Side-chain swaps in an antibody Fv against DNA polymerase subunit beta

The target is DNA polymerase subunit beta from the TACK group, possibly a single domain of it: MLKEWRAWVSRIARVVGELVPSPEVYVIGSVVRGDYVGGNDVDILIVSKHVPEDLRGRGVVKALIEERANLPYYHPFEIHVLRPEEVEYYIRRAGSAVIRVK

The starting Fv: VH: QVQLVQSGAEVKKPGASVKVSCKASGYTFTRSYIHWVRQAPGQGLEWMGYINPNSGDTKYAQNFQDRVTMTRDTSISTAYMELSRLRSDDTAVYYCAREGYRGGPGFLDYWGQGTTVTVSS VL: DIVMSQSPSSLSASVGDRVTITCKSSQSLSQFFPNLHALAWYQQKPGKSPKLLIYWGFLRASGVPDRFSGSGSGTDFTLTISSLQPEDFATYYCQQSYSGITFGQGTKLEIK

A model of the two together, with the target as the first chain:
Amino acid sequence: MLKEWRAWVSRIARVVGELVPSPEVYVIGSVVRGDYVGGNDVDILIVSKHVPEDLRGRGVVKALIEERANLPYYHPFEIHVLRPEEVEYYIRRAGSAVIRVK
Amino acid sequence: QVQLVQSGAEVKKPGASVKVSCKASGYTFTRSYIHWVRQAPGQGLEWMGYINPNSGDTKYAQNFQDRVTMTRDTSISTAYMELSRLRSDDTAVYYCAREGYRGGPGFLDYWGQGTTVTVSS
Amino acid sequence: DIVMSQSPSSLSASVGDRVTITCKSSQSLSQFFPNLHALAWYQQKPGKSPKLLIYWGFLRASGVPDRFSGSGSGTDFTLTISSLQPEDFATYYCQQSYSGITFGQGTKLEIK
Repeated sequence: MLKEWRAWVSRIARVVGELVPSPEVYVIGSVVRGDYVGGNDVDILIVSKHVPEDLRGRGVVKALIEERANLPYYHPFEIHVLRPEEVEYYIRRAGSAVIRVK
Repeated sequence: QVQLVQSGAEVKKPGASVKVSCKASGYTFTRSYIHWVRQAPGQGLEWMGYINPNSGDTKYAQNFQDRVTMTRDTSISTAYMELSRLRSDDTAVYYCAREGYRGGPGFLDYWGQGTTVTVSS
Repeated sequence: DIVMSQSPSSLSASVGDRVTITCKSSQSLSQFFPNLHALAWYQQKPGKSPKLLIYWGFLRASGVPDRFSGSGSGTDFTLTISSLQPEDFATYYCQQSYSGITFGQGTKLEIK
């Protein structure tokens, strides 16, 4: 899965566009630099001003994305459903290991 | 493949009880709630309640609260619905249905074949 | 209790027709996101168990043909079949899961 992360991320981004209003999608991690070593997670940030503050609702949306994207039960993608004010922390810490895919 | 296989048809007299079984396969039984829904002849669908197979916790529709008992046996992946003090208007097809794991609460993605219960004197 | 009202109660149509079935809830079913509604549509053929068609108001369940679509917002919801096929003659039910579970009364779709 890690070597094909761009294809999986593209599928996830398409599903996000169906489910989440006004979404932004970012990929963070060593895969952005071409590092596919096992044990590395791929962080996917899904950002929208319409994301609820309630963690339960974020969990429901995360599960829907995983289902609709046909992700296997075990996968290397850490999906984060975030409000805009929460995203700066992740992007600042990632430095150059971040790309925007949507 | 997800399957819910129900026990066979029952004929009962008024005042009796019926216990319908629903055997699940093709998924982890304890991860999805099991709902019971009935349908009287020529009528629509009527929700009766659910059971959380992991905890055994139940919620019953108000109309059935005092007559229905939902249980499960996790060792054989089977849910049960028992309806007591039967009357003729309990004549219906009784369905078990699975709440989808990732689809969200209350969406019933797989259904059993139905169990016909006939209550007549 | 949330009341679900379907219309029409029955409908006659021909193969190839576009049909719409409506469902109204007694309160908003919007949940978590503005475009997500705690609403499902089921198809039931005579002698068979119901089959999930649509969930969260617009998402097609696995294996459901794309001629079936769900839409609507707030309290007003629509199931559309864009080009009716012979196998689509059935009874259709809406269902809310926002608070408890209630089904609509059903819409019987018959061949004209």

The site includes helical target residues Glu18, Leu19 and much of the stretch from Arg56 to Arg68, with loops at Val20 to Pro21, His50 to Pro52 and Leu71 to His75. Binder residues are marked VH or VL, and unmarked residues belong to the target. Numbering runs sequentially along each chain and follows no antibody scheme. All structures and binding effects here are computed, not measured.

Does VL R60Q make the Fv bind better? VL Arg60, in CDR-L2, hydrogen-bonds to target Arg68 through its own backbone.

Prediction: No, binding stays about the same. Glutamine keeps that bond, which needs no side-chain atoms. The starting design remains the running best.

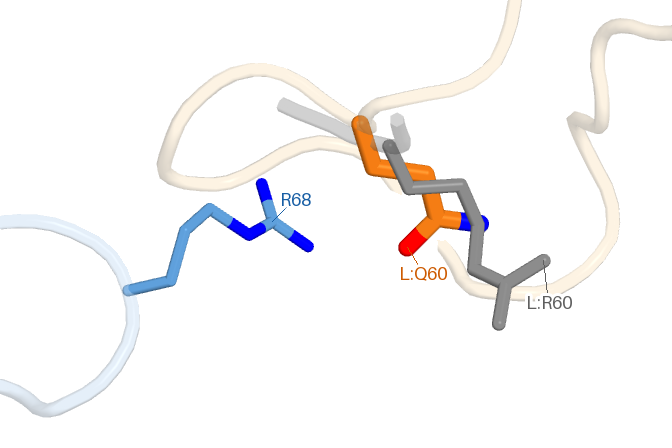
VL R60Q beside target Arg68, with the old side chain gray, the new one orange and the target's residues blue. In every panel, a dashed line is a polar contact in that particular model; the description keeps to bonds found in a majority of the models.

Does VH R102K compromise binding? VH Arg102, in CDR-H3, rests against target Glu67.

Prediction: No, binding is intact. Lysine only grazes Ala63, so the Glu67 contact seems dispensable in this design. With no gain, the swap is set aside.

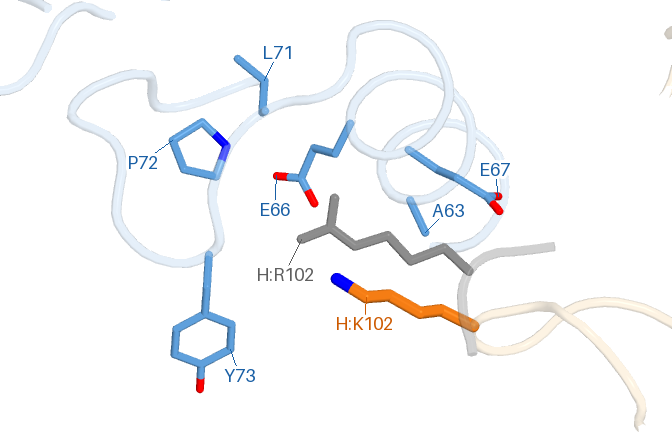
VH R102K with target Ala63, Glu66, Glu67 and Leu71 to Tyr73.

Will VH G103M let the Fv engage the target more strongly? VH Gly103, in CDR-H3, only brushes target Leu64 and Glu67.

Prediction: Yes, far more strongly, and this variant becomes the running best. Methionine lies against Glu67, while VH Tyr101 gains contact with Tyr73 and VH Arg102 with Ala63 and Glu66. VL Phe33 loses Pro52. The larger side chain probably both fills space and settles the loop against the helix.

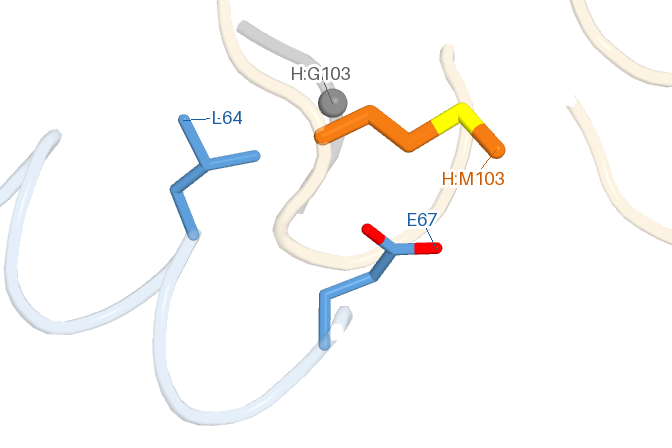
VH G103M with target Leu64 and Glu67.

Does VH R102N improve binding? VH Arg102 now lies against target Ala63, Glu66 and Glu67 and forms a salt bridge with Glu66. It also hydrogen-bonds to the backbones of Leu71 and Pro72, and backbone to backbone with Leu64.

Prediction: No, binding is about the same, and arginine stays. Asparagine keeps only the packing against Ala63 and Glu67, which suggests that arginine's polar bonds add little net benefit here.

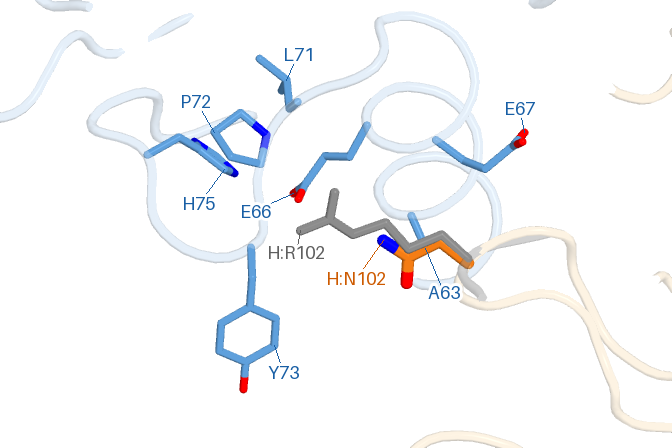
VH R102N with target Ala63, Glu66, Glu67, Leu71 to Tyr73 and His75.

Is binding compromised by VL Y55H? VL Tyr55, a framework residue, hydrogen-bonds to target Glu67 and Arg68.

Prediction: Yes, severely. Histidine loses both bonds and scarcely reaches Leu64 and Arg68. Although polar, it is probably too short to stand in for the tyrosine hydroxyl.

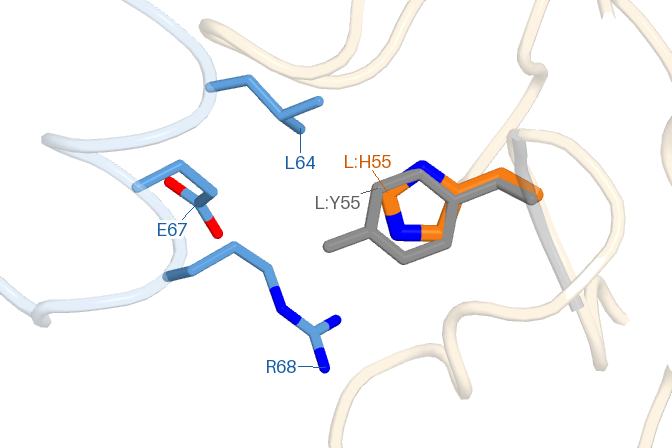
VL Y55H with target Leu64, Glu67 and Arg68.

Will VL Y55I give a stronger hold on the target? The running best still has VL Tyr55, bonded to target Glu67 and Arg68.

Prediction: No, a weaker one. Isoleucine just skims Leu64. VH Arg102 gains a salt bridge with Glu67, but VH Met103 loses its contact there. The likely cost is a side chain that cannot form hydrogen bonds.

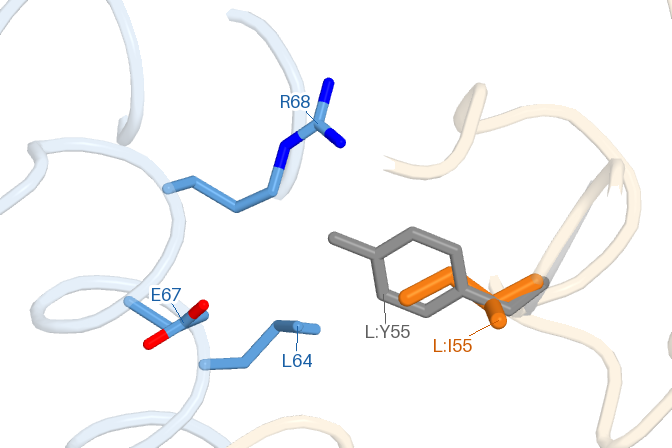
VL Y55I with target Leu64, Glu67 and Arg68.

Does VL F32Y make the Fv bind better? VL Phe32, in CDR-L1, sits against target Gly57 and Val60.

Prediction: Yes, binding goes up, and the swap joins the running best. Tyrosine keeps both contacts and adds Val61. Glycine leaves room on a helix for a flat ring, and tyrosine may cover this patch more fully.

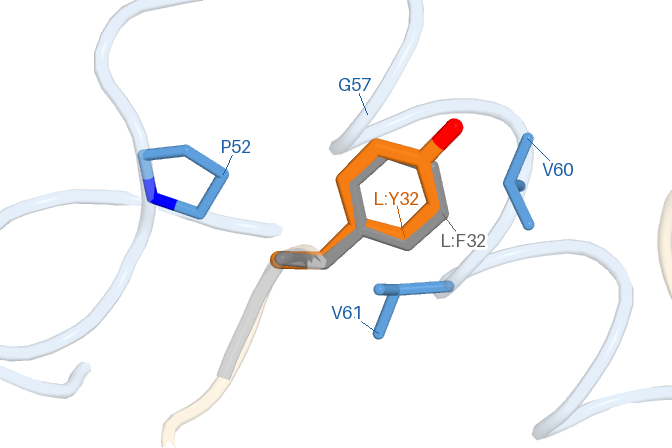
VL F32Y with target Pro52, Gly57, Val60 and Val61.

Does VH P105I compromise binding? VH Pro105, in CDR-H3, touches target Val60.

Prediction: No, binding holds about level, and the running best is unchanged. Isoleucine finds no lasting contact. VH Arg102 also loses its backbone bond with Leu64, VL Tyr32 its contact with Val61, and VL Trp56 its contact with Val60. The contacts do not explain why these losses are tolerated.

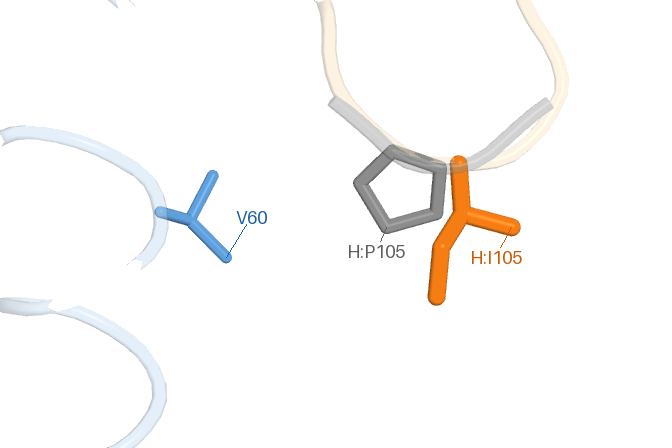
VH P105I with target Val60.

Will VL Y32D let the Fv engage more strongly? VL Tyr32 covers target Gly57, Val60 and Val61.

Prediction: No, far less strongly. The variant cannot be placed reliably on the target, so its contacts are unknown. A short, charged side chain is plausibly a poor replacement for a ring on this nonpolar patch.

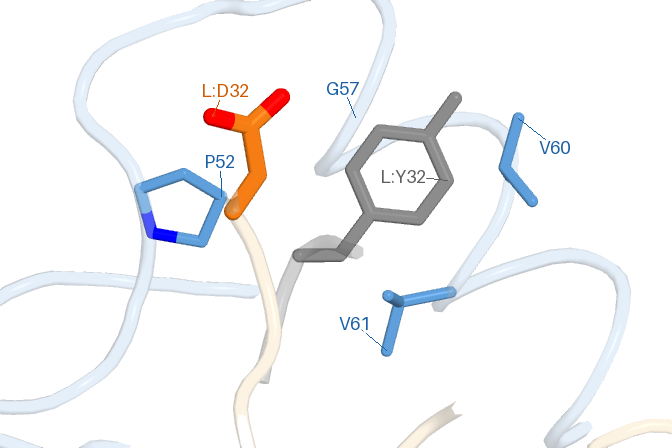
VL Y32D laid onto the earlier design's pose, with target Pro52, Gly57, Val60 and Val61.

Does VL R60Y improve binding? The backbone of VL Arg60 still hydrogen-bonds to target Arg68.

Prediction: No, the variant binds worse. The backbone bond survives, as it does with glutamine, so the contacts leave the drop unexplained.

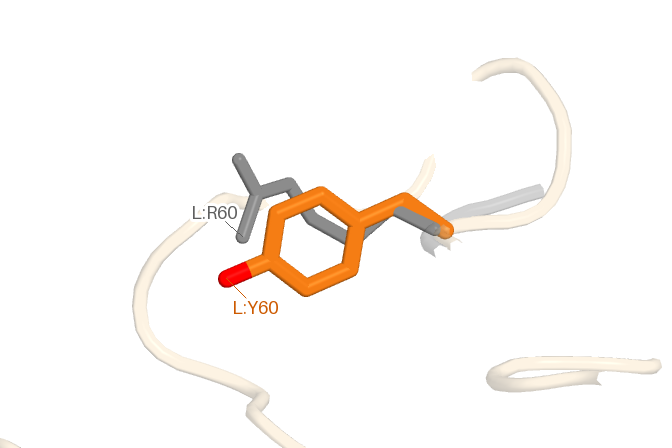
VL R60Y, with no target residue near enough to be drawn.

Is binding compromised by VL L36V? VL Leu36, in CDR-L1, makes only glancing contact with target Leu19 and Leu64.

Prediction: Yes, severely, and no dependable model of the complex emerges. Such light contacts hardly account for the loss. Leucine may support the shape of CDR-L1 in a way that the shorter, beta-branched valine cannot.

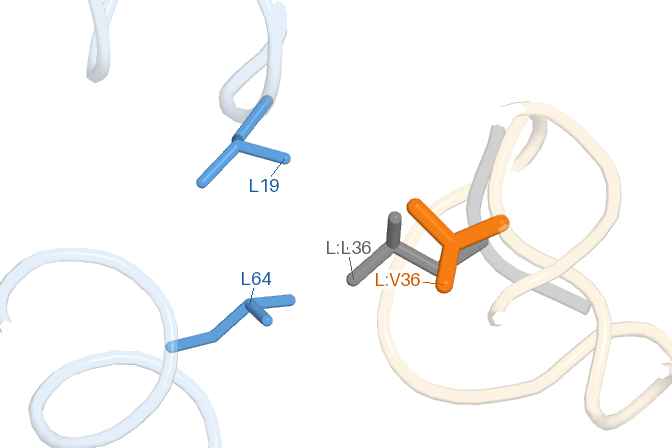
VL L36V with target Leu19 and Leu64.

Will VL F58Y make the Fv engage more strongly? VL Phe58, in CDR-L2, lightly brushes target Glu18 and Leu19.

Prediction: No, about as strongly, so phenylalanine stays. Tyrosine hydrogen-bonds to the backbone of Glu18, while VL Tyr32 loses Val61. The changes may cancel, or the new bond may simply replace one with water.

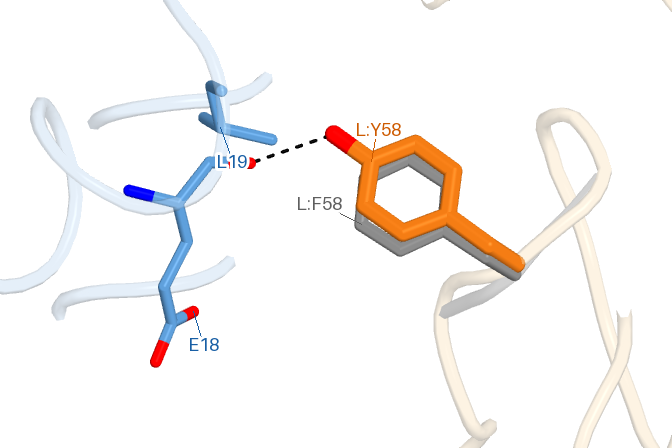
VL F58Y with target Glu18 and Leu19.

Does VL F33L make the Fv bind better? VL Phe33, in CDR-L1, contacts target Val20, Pro21, His50, Val51 and Val61.

Prediction: Yes, binding goes up, and this variant is the new running best. Leucine keeps only Val20 and Val61, and VL Tyr32 loses Val61. However, VL Pro34 now presses against Pro21, VL Leu36 against Leu64 and VL Tyr55 against Glu67. The smaller side chain may let the surrounding residues sit closer.

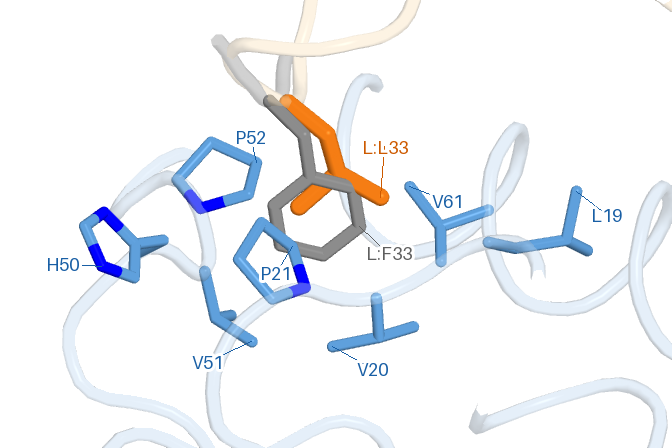
VL F33L with target Leu19 to Pro21, His50 to Pro52 and Val61.

Does VH R102L compromise binding? VH Arg102 lies along target Ala63, Glu66 and Glu67, with a salt bridge to Glu66 and hydrogen bonds to the backbones of Leu71, Pro72 and Tyr73.

Prediction: Yes, binding is compromised. Leucine retains only Ala63 and Glu67, and VH Pro105 loses Val60. Asparagine keeps the same contacts without penalty in an earlier design, so polarity may matter more than the salt bridge, though the different backgrounds blur the comparison.

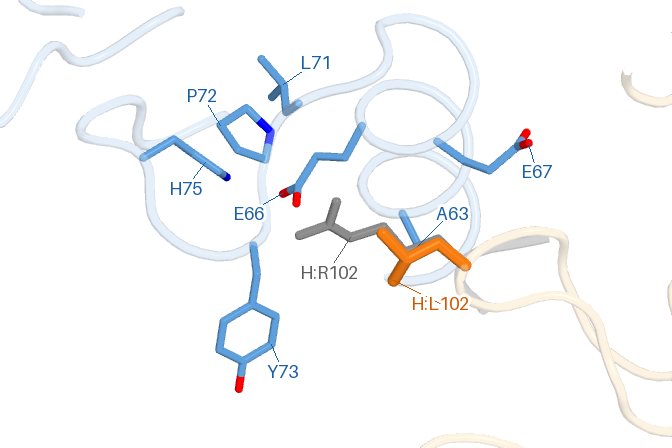
VH R102L with target Ala63, Glu66, Glu67, Leu71 to Tyr73 and His75.

Will VL Y55L strengthen the hold on the target? VL Tyr55 hydrogen-bonds to target Glu67 and Arg68 and now also leans on Glu67.

Prediction: No, the hold weakens. Leucine only grazes Leu64 and Arg68, although VL Leu59 gains contact with Glu18. As with histidine and isoleucine, the lost hydrogen bonds are the likely cause.

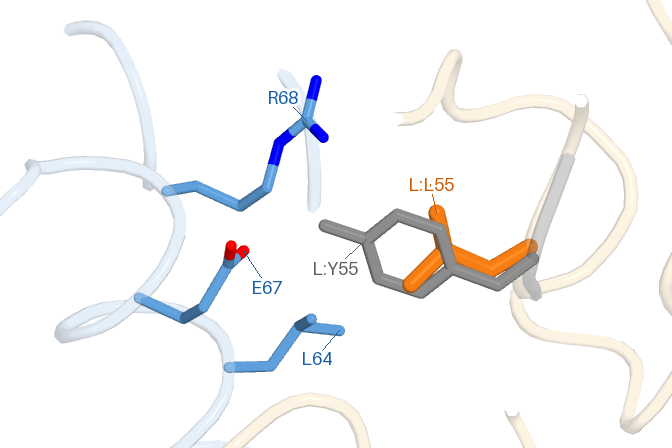
VL Y55L with target Leu64, Glu67 and Arg68.

Does VL P34E improve binding? VL Pro34, in CDR-L1, nestles against target Pro21 and His50.

Prediction: No, the variant binds far worse. Glutamate hardly meets either residue, and VL Tyr55 no longer leans on Glu67. Proline probably supplies both a compact nonpolar surface and a rigidity that glutamate lacks.

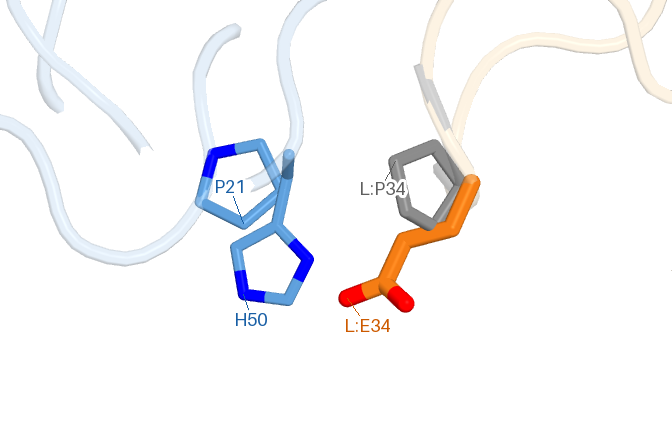
VL P34E with target Pro21 and His50.

Is binding compromised by VH R102G? VH Arg102 still rests on target Ala63, Glu66 and Glu67, with its salt bridge to Glu66 and its bonds to the backbone from Leu71 to Tyr73.

Prediction: Yes, binding suffers. Glycine makes only a backbone-to-backbone hydrogen bond with Leu64. VH Pro105 loses Val60, and VL Tyr55 loses its packing against Glu67. Removing the side chain probably costs contact surface and loosens the loop.

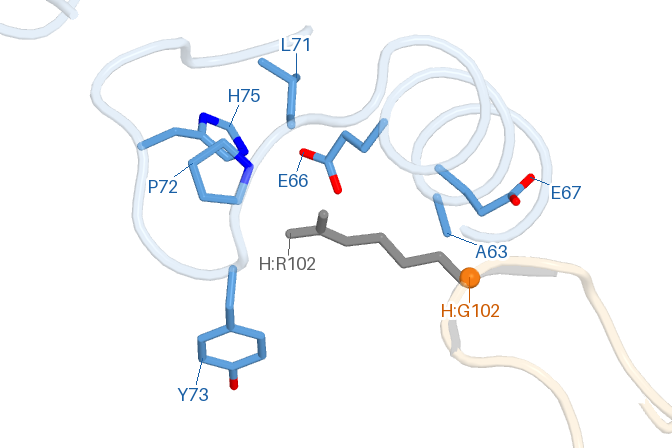
VH R102G with target Ala63, Glu66, Glu67, Leu71 to Tyr73 and His75.

The best design overall is VH G103M + VL F32Y + VL F33L. It is predicted to bind far better than the start, and its interface is modelled with confidence.

Its sequence: VH: QVQLVQSGAEVKKPGASVKVSCKASGYTFTRSYIHWVRQAPGQGLEWMGYINPNSGDTKYAQNFQDRVTMTRDTSISTAYMELSRLRSDDTAVYYCAREGYRMGPGFLDYWGQGTTVTVSS VL: DIVMSQSPSSLSASVGDRVTITCKSSQSLSQYLPNLHALAWYQQKPGKSPKLLIYWGFLRASGVPDRFSGSGSGTDFTLTISSLQPEDFATYYCQQSYSGITFGQGTKLEIK

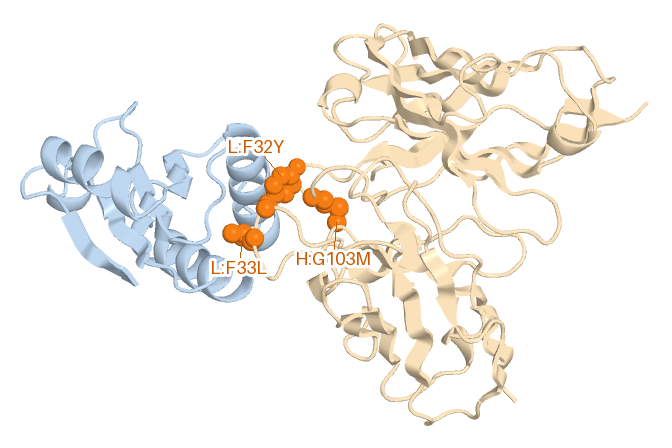
The whole final complex, with the target pale blue, the binder pale orange and the side chains that differ from the start as orange spheres.

Against the nonpolar patch around target Val20, Pro21, Val60, Val61 and Leu64, the predictions favor a closely fitted, uncharged CDR-L1. That means a ring at VL 32, preferably tyrosine, leucine over phenylalanine at VL 33, proline at VL 34 and leucine at VL 36. Along the charged stretch from Glu66 to Arg68, they favor the hydrogen-bonding tyrosine at VL 55, methionine over glycine at VH 103, and a polar side chain at VH 102. Arginine is retained there, with lysine and asparagine comparable in the designs where they are tried.

The predictions argue against acidic residues at VL 32 or VL 34, valine at VL 36, histidine or aliphatic residues at VL 55, tyrosine at VL 60, and leucine or glycine at VH 102. They also favor judging a swap by the whole interface, since a side chain that touches less can leave its neighbours better placed.